# Nanobody variants against a Janthinobacterium glutathione peroxidase

The starting design is a 124-residue nanobody that sits on a Janthinobacterium glutathione peroxidase through CDR2 and CDR3. All structures and binding effects described here, however plausible, are computed rather than measured.

Target sequence: MTPMNDTTTLPPLPDRLSIDPSSLYHVAAVFENDVGIRFNDKERLDVEEYCISERWIKVASTKSLDRRGRPLQIKLKGKVEAFYR

Starting design: EVQLVESGGGVVQPGGSLRLSCAASGFTVSDNVMYWYRQAAGIERELIAAIYYFGSKYYVDSVKGRFTISRDNSENTMYLQMNSLRAEDTGLYYCARASRLGLDPRNESLIDSWGQGTLVTVSS

Folding the sequences together gives this model.
Amino acid sequence: MTPMNDTTTLPPLPDRLSIDPSSLYHVAAVFENDVGIRFNDKERLDVEEYCISERWIKVASTKSLDRRGRPLQIKLKGKVEAFYR
Amino acid sequence: EVQLVESGGGVVQPGGSLRLSCAASGFTVSDNVMYWYRQAAGIERELIAAIYYFGSKYYVDSVKGRFTISRDNSENTMYLQMNSLRAEDTGLYYCARASRLGLDPRNESLIDSWGQGTLVTVSS
């Protein structure tokens, strides 16, 4: 059992996290903090979802748009680290 | 046409309070990620607070506990309540909108709309 510090404790960063509030992997409390993501040891600011154990991130495409005109989401495989700044 | 208009800036003494407003048109505030940035003279703009459409709020450490971001859907307006103001809070305060979402609140490249700014001066 790992108790949380009740005045300064950050929620643990989960193995998988999504910005999409309809996702099972959305954890609203995490977004009250300054989350950073490294992919293959390089920080990325464009990550919309990650999974550390499955080794992928989802990012907006720079070349393709969906039918609403928004960048398509693409999955990239590699080493994922999540951290609070 | 998307427009953001800030108001509520002014001159206050240290320890004082101000409430800034960001009136939006051309989009719905509660459907977007909305930001407050500030710029002191000679310094690049810095993020100070965000409110996500799903309700989460982010603050940089220097304003936590002193500033509160909020929105009012009926007025299509975002607010920044600034309490316990300090000299270092002096600057031009901008509201901004992001066109897409990421996990990292500091991705300024996602911002597609900025207001003109409202000046806050904290001086004794």

Numbering is sequential along each chain and follows no antibody scheme. In CDR2, Y52, Y53 and F54 cover target I19, P21, H26 and F31, while Y58 lies against target N33 and D34. In CDR3, L103 rests among largely nonpolar side chains, and D104 and R106 form salt bridges with target R85 and D34, respectively.

## The CDR2 edge and the surface around target I19

The CDR2 substitution K57V leaves predicted affinity essentially unchanged. Lysine and valine alike only graze target F31 and E32, and the starting design remains the running best.

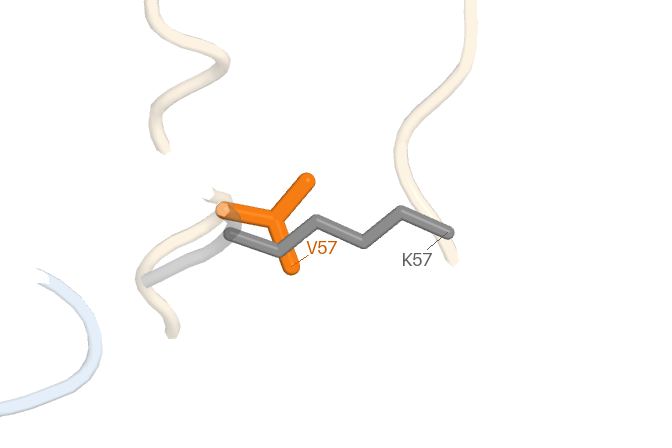
K57V, with the old side chain gray and the new one orange; target residues, blue in other close-ups, are too distant to be drawn. Throughout, dashed lines are the polar contacts of just the one model drawn; the text counts only contacts that most of the models share.

With K57V + L101V, predicted affinity increases, and this mutant becomes the running best. Since K57V alone is neutral, the gain probably comes from L101V in CDR3. Both leucine and valine there touch target I19, so the contacts do not explain the preference.

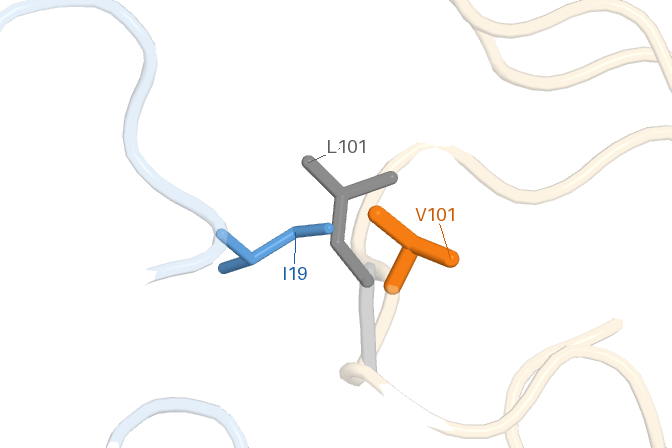
L101V beside target I19.

L103F, in CDR3, is predicted to be very harmful. L103 nestles among target L17, I19, F31, I37 and V47 through Y50, and its backbone hydrogen-bonds to that of V47. The mutant cannot be placed reliably, perhaps because a rigid ring suits this site less well than a branched chain.

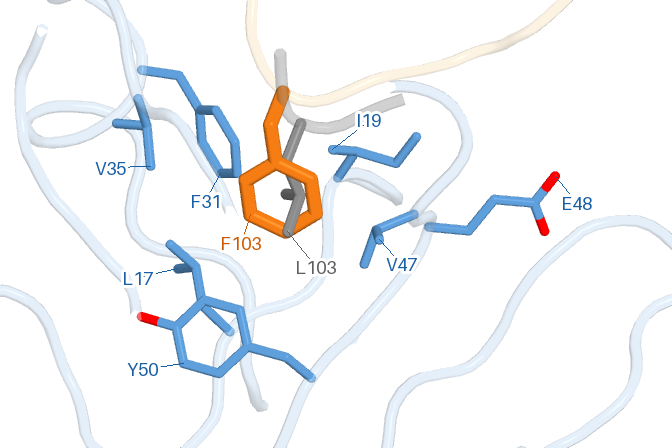
L103F among target L17, I19, F31, V47 and Y50.

## The CDR2 aromatics and the CDR3 hydrophobic contact

Computed binding goes down sharply with Y52F. Y52 leans on target F31, whereas the mutant has no dependable bound model. Only the hydroxyl is removed, and no hydrogen bond to the target accounts for its apparent importance.

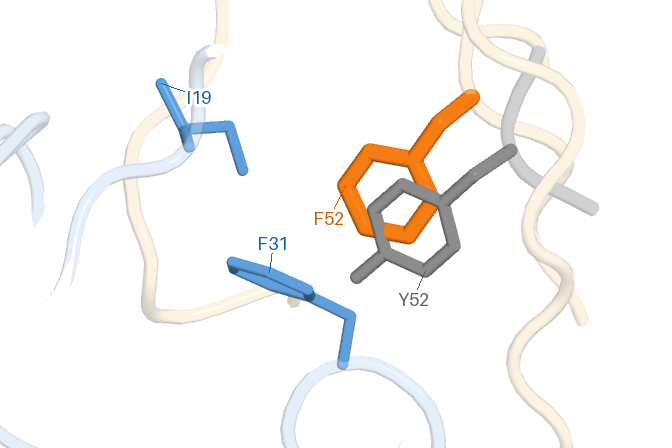
Y52F with target I19 and F31.

Y58F gives much higher predicted affinity and joins the running best. Y58 lies against target N33 and D34 and, in the preceding best design, hydrogen-bonds to D34. F58 keeps the packing without that bond. Possibly the hydroxyl costs more to strip of water than its hydrogen bond repays.

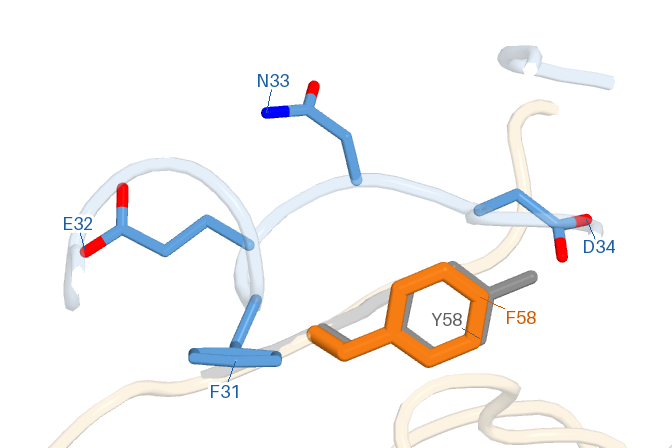
Y58F alongside target F31, E32, N33 and D34.

For V101L + L103F, predicted affinity decreases greatly. V101 touches target I19 and L103 fills its nonpolar site, now also reaching target S18, but the mutant's position is uncertain. The earlier result for L103F alone makes the phenylalanine the likelier cause.

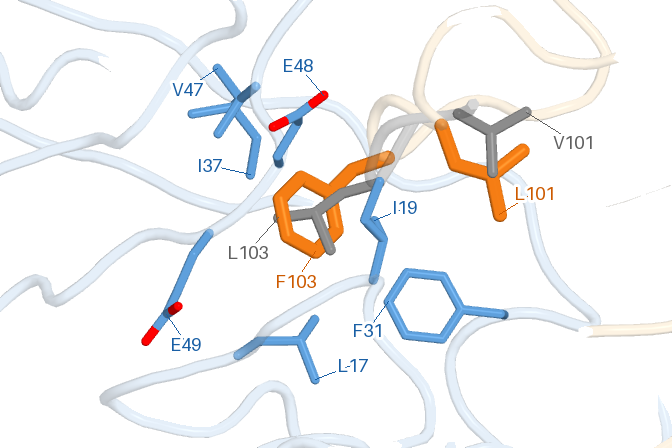
V101L + L103F near target L17, I19, F31, I37 and V47.

F54M is predicted to be strongly harmful. The CDR2 ring spans target I19, P21, H26 and F31, and no credible complex emerges without it. Methionine is also hydrophobic, which suggests that this patch needs a broad, flat face.

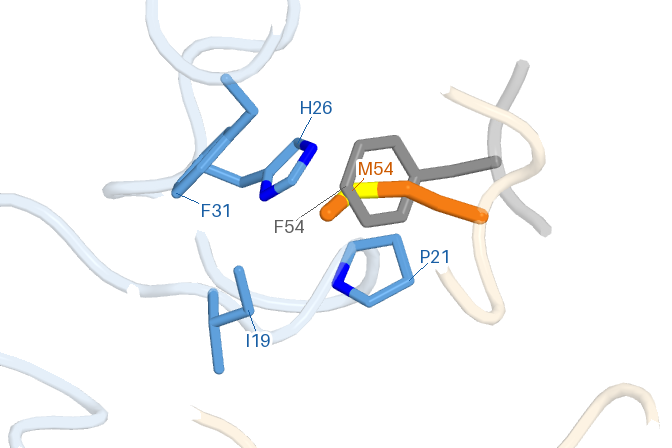
F54M against target I19, P21, H26 and F31.

Predicted affinity is far lower with L103K. The leucine's extensive packing gives way to an unresolved binding mode. Lysine would bring a charge among target L17, I37 and V47, where burying it is probably costly.

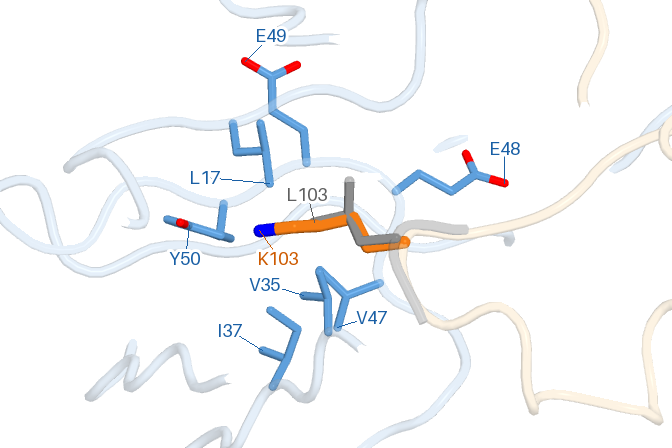
L103K laid onto the earlier design's pose, with target L17, V35, I37, V47 and Y50.

## Target backbone contacts and the F31 patch

S56H sends computed binding steeply down. In CDR2, S56 hydrogen-bonds to the backbone of target A28, a helical residue. The mutant has no trustworthy placement, and the bulkier imidazole presumably cannot reproduce this close contact.

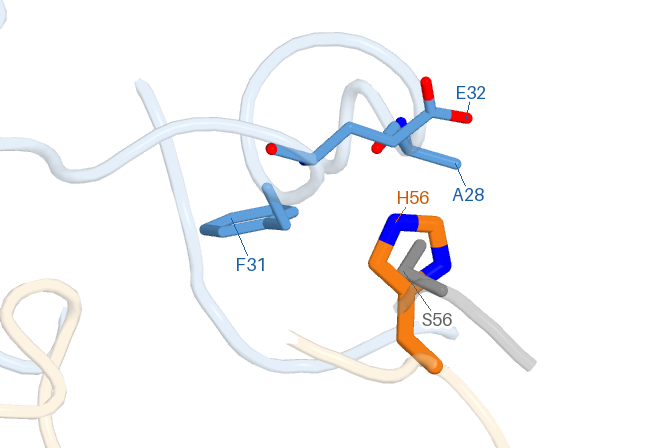
S56H near target A28, F31 and E32.

L103F, now alone in the background containing F58, again makes predicted affinity much lower. Leucine's fit against target L17, I19, F31 and their neighbours is replaced by no well-defined arrangement. The change in CDR2 evidently does not compensate.

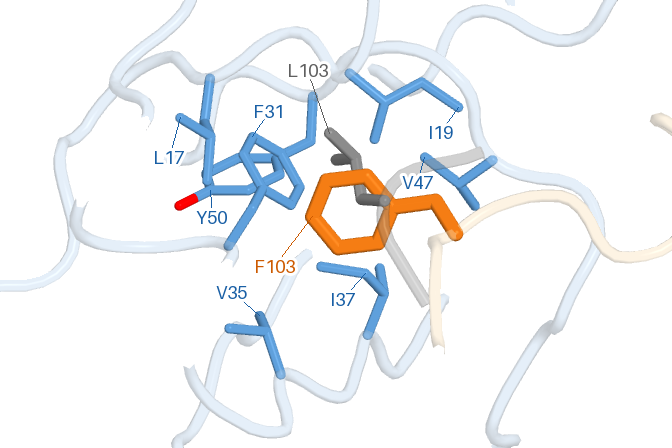
L103F surrounded by target L17, I19, F31, V35, I37, V47 and Y50.

The CDR3 substitution N107D is predicted to be highly harmful. N107 touches target L45 and hydrogen-bonds to its backbone, while the mutant yields no reliable complex. Aspartate lacks the amide donor and adds negative charge near target D46, and either change could be responsible.

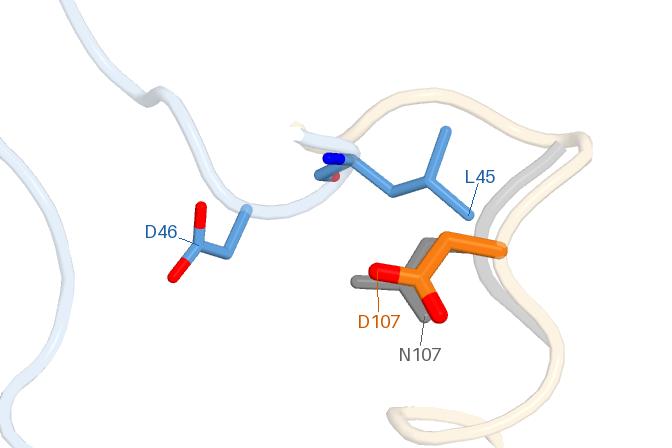
N107D laid onto the earlier design's pose, beside target L45 and D46.

With Y52H, predicted affinity decreases markedly. The tyrosine rests on target F31, but the histidine mutant cannot be positioned with confidence. Taken with Y52F, this suggests that an aromatic ring alone is insufficient and that tyrosine's full length or hydroxyl matters.

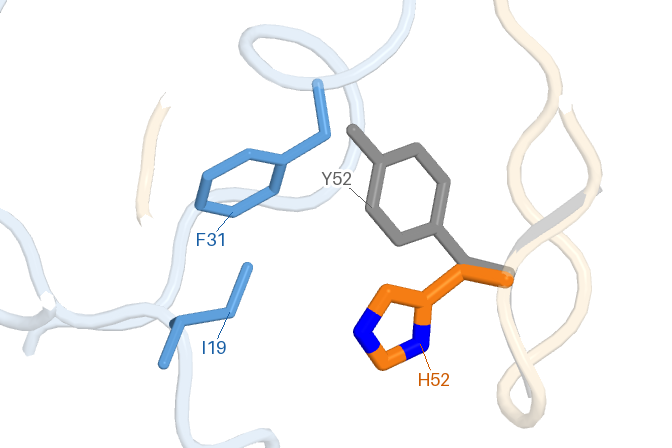
Y52H laid onto the earlier design's pose, with target I19 and F31.

## The charged side chains of CDR3

G102T + D104A brings computed binding far down. G102 only brushes the target, whereas T102 meets target D46. A104 touches target D34 but gives up the aspartate's contact with target L45 and salt bridge to R85. The nanobody shifts, and CDR2 loses its contacts from Y53 to target P21 and from F54 to target I19 and H26. Loss of glycine's flexibility and loss of the charge may both contribute.

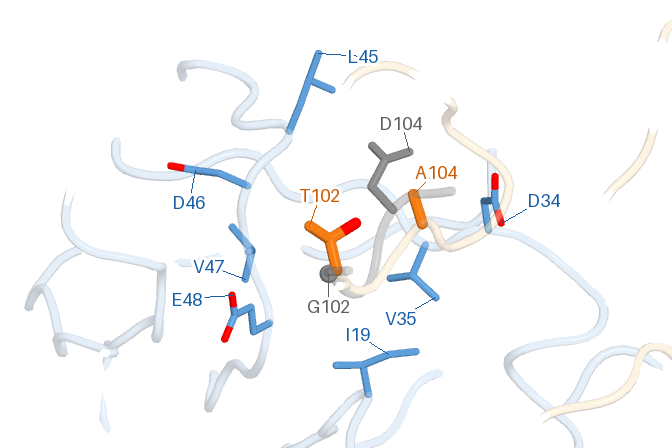
G102T + D104A with target I19, D34, L45, D46 and V47.

D104E is predicted to be helpful and is carried into the running best. D104 pairs with target R85 but lies close to the acidic target residues D34 and E43. One methylene longer, E104 keeps the salt bridge and the contact with target L45, adds packing on V35 and G36, and hydrogen-bonds to the backbone of I37. Better reach and less repulsion probably outweigh the lost contact between binder R106 and target R85.

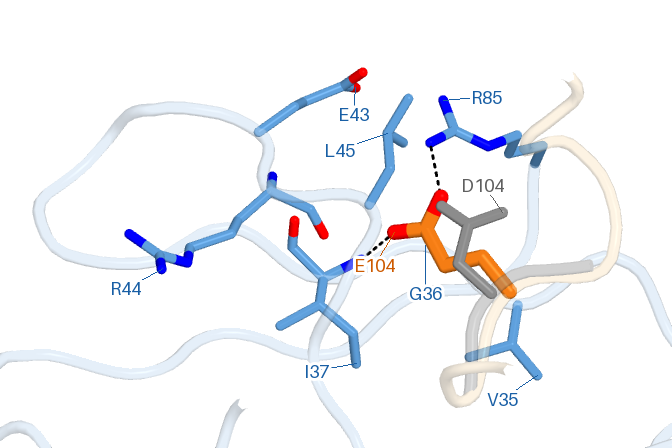
D104E among target V35, G36, I37, E43, L45 and R85.

Predicted affinity is much lower for R100T. In the running best, R100 forms a salt bridge with target E48, lies along A60 and P71, and hydrogen-bonds to the P71 backbone. The short, neutral threonine reaches only target D46. The nanobody also moves, pulling Y52 off target F31, so the arginine may help fix its orientation.

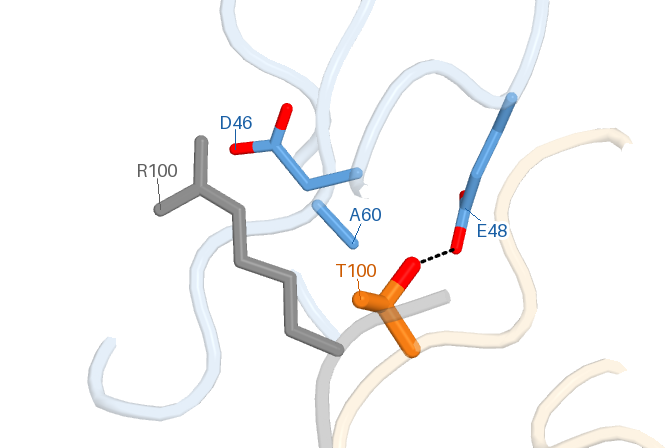
R100T with target D46, E48 and A60, the old binder laid onto the new pose.

E104R causes a large decrease in predicted affinity. R104 finds a salt bridge with target D34, but it forfeits the bond to the target I37 backbone and sits near the like-charged target R85. In the shifted complex, both Y53 and F54 leave target P21. An acid facing target R85 appears to suit this site better than a base facing D34.

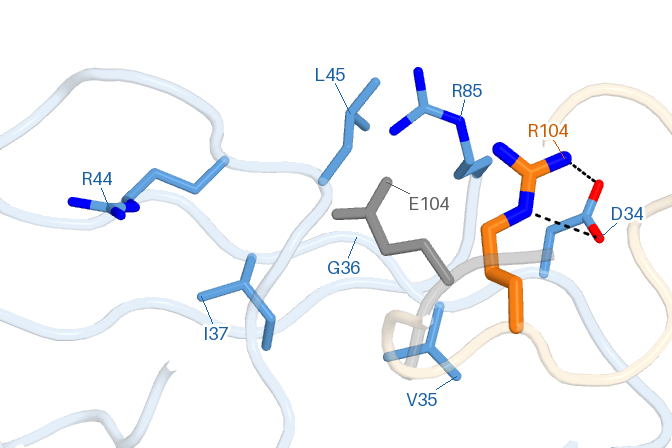
E104R near target D34, V35, I37, L45 and R85.

## Across the CDR2 and CDR3 surfaces

Y53H + S56E is predicted to be severely harmful. Y53 rests on target P21, whereas H53 makes no lasting contact. E56 hydrogen-bonds to target H26 in place of serine's bond to the A28 backbone. The disturbance extends to CDR3, where E104 loses its bond to target I37, but neither substitution can be singled out.

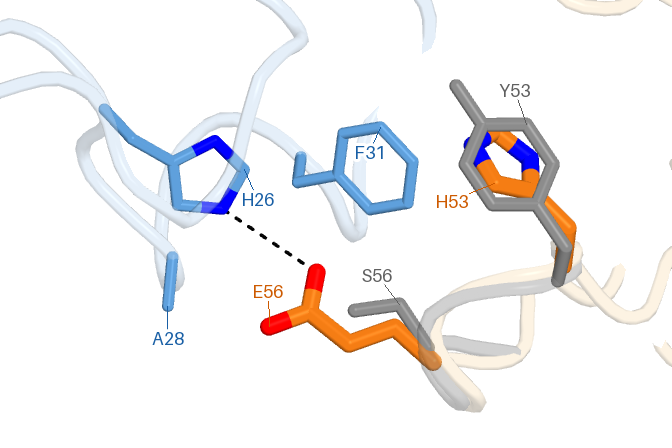
Y53H + S56E with target H26, A28 and F31, the old binder laid onto the new pose.

Computed binding goes down substantially with S56N + R100Y. N56 touches target P21 instead of bonding to A28. Y100 lies against target L45, D46, A60 and T62 but lacks arginine's polar links to E48 and P71. The nanobody shifts and gains some contacts, which apparently cannot offset those lost, including that of Y52 with target F31.

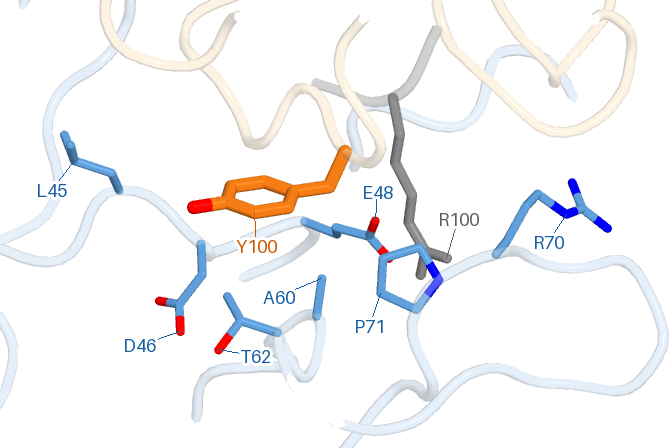
R100Y with target L45, D46, E48, A60, T62 and P71.

For L103F + E104S, predicted affinity is far lower. F103 occupies much of the leucine's site but lacks the backbone hydrogen bond to target V47. S104 hydrogen-bonds to target D34 and R85, replacing glutamate's salt bridge and bond to I37, and Y52, Y53 and F54 all lose packing. The ring may fit only at the expense of the surrounding interface, although the serine could share the blame.

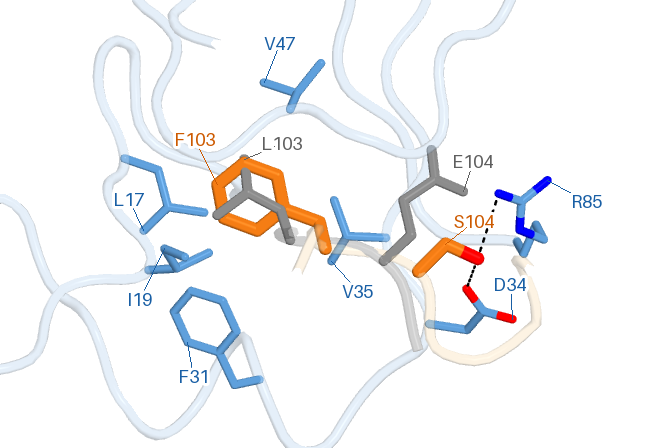
L103F + E104S among target L17, I19, F31, D34, V47 and R85.

## The whole interface

The best design overall is K57V + Y58F + L101V + D104E, with a confidently modelled interface and much higher predicted affinity than the start.

Final design: EVQLVESGGGVVQPGGSLRLSCAASGFTVSDNVMYWYRQAAGIERELIAAIYYFGSVFYVDSVKGRFTISRDNSENTMYLQMNSLRAEDTGLYYCARASRVGLEPRNESLIDSWGQGTLVTVSS

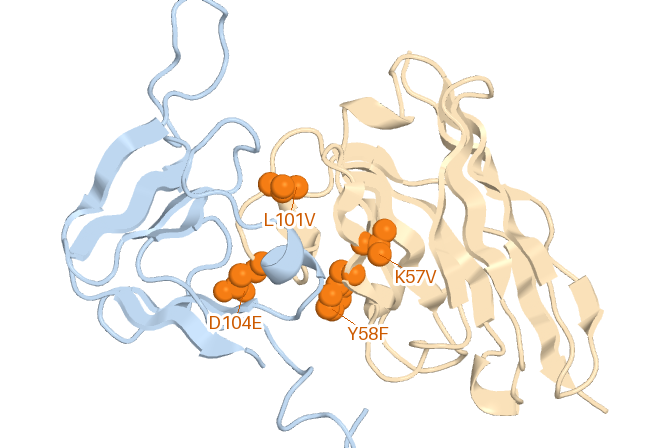
The final complex, with the target pale blue, the binder pale orange and side chains that differ from the start as orange spheres.

In CDR3, the predictions favor leucine at 103, seated among target L17, I19, F31, I37 and V47 with its backbone hydrogen bond intact. Around it they favor long, complementary charges, with E104 reaching target R85 and the I37 backbone and R100 reaching target E48 and P71. Valine is preferred to leucine at 101. Asparagine is preferred to aspartate at 107, although N107 is not among the final design's contacts.

In CDR2, they favor Y52, Y53 and F54 over the patch around target P21 and F31, a small serine at 56 for the target A28 backbone, and phenylalanine at 58 against target N33 and D34. Position 57 accepts lysine or valine. The predictions argue against phenylalanine or lysine at 103, a positive charge at 104, loss of arginine at 100, bulkier side chains at 56, and even seemingly conservative replacements of Y52 or F54.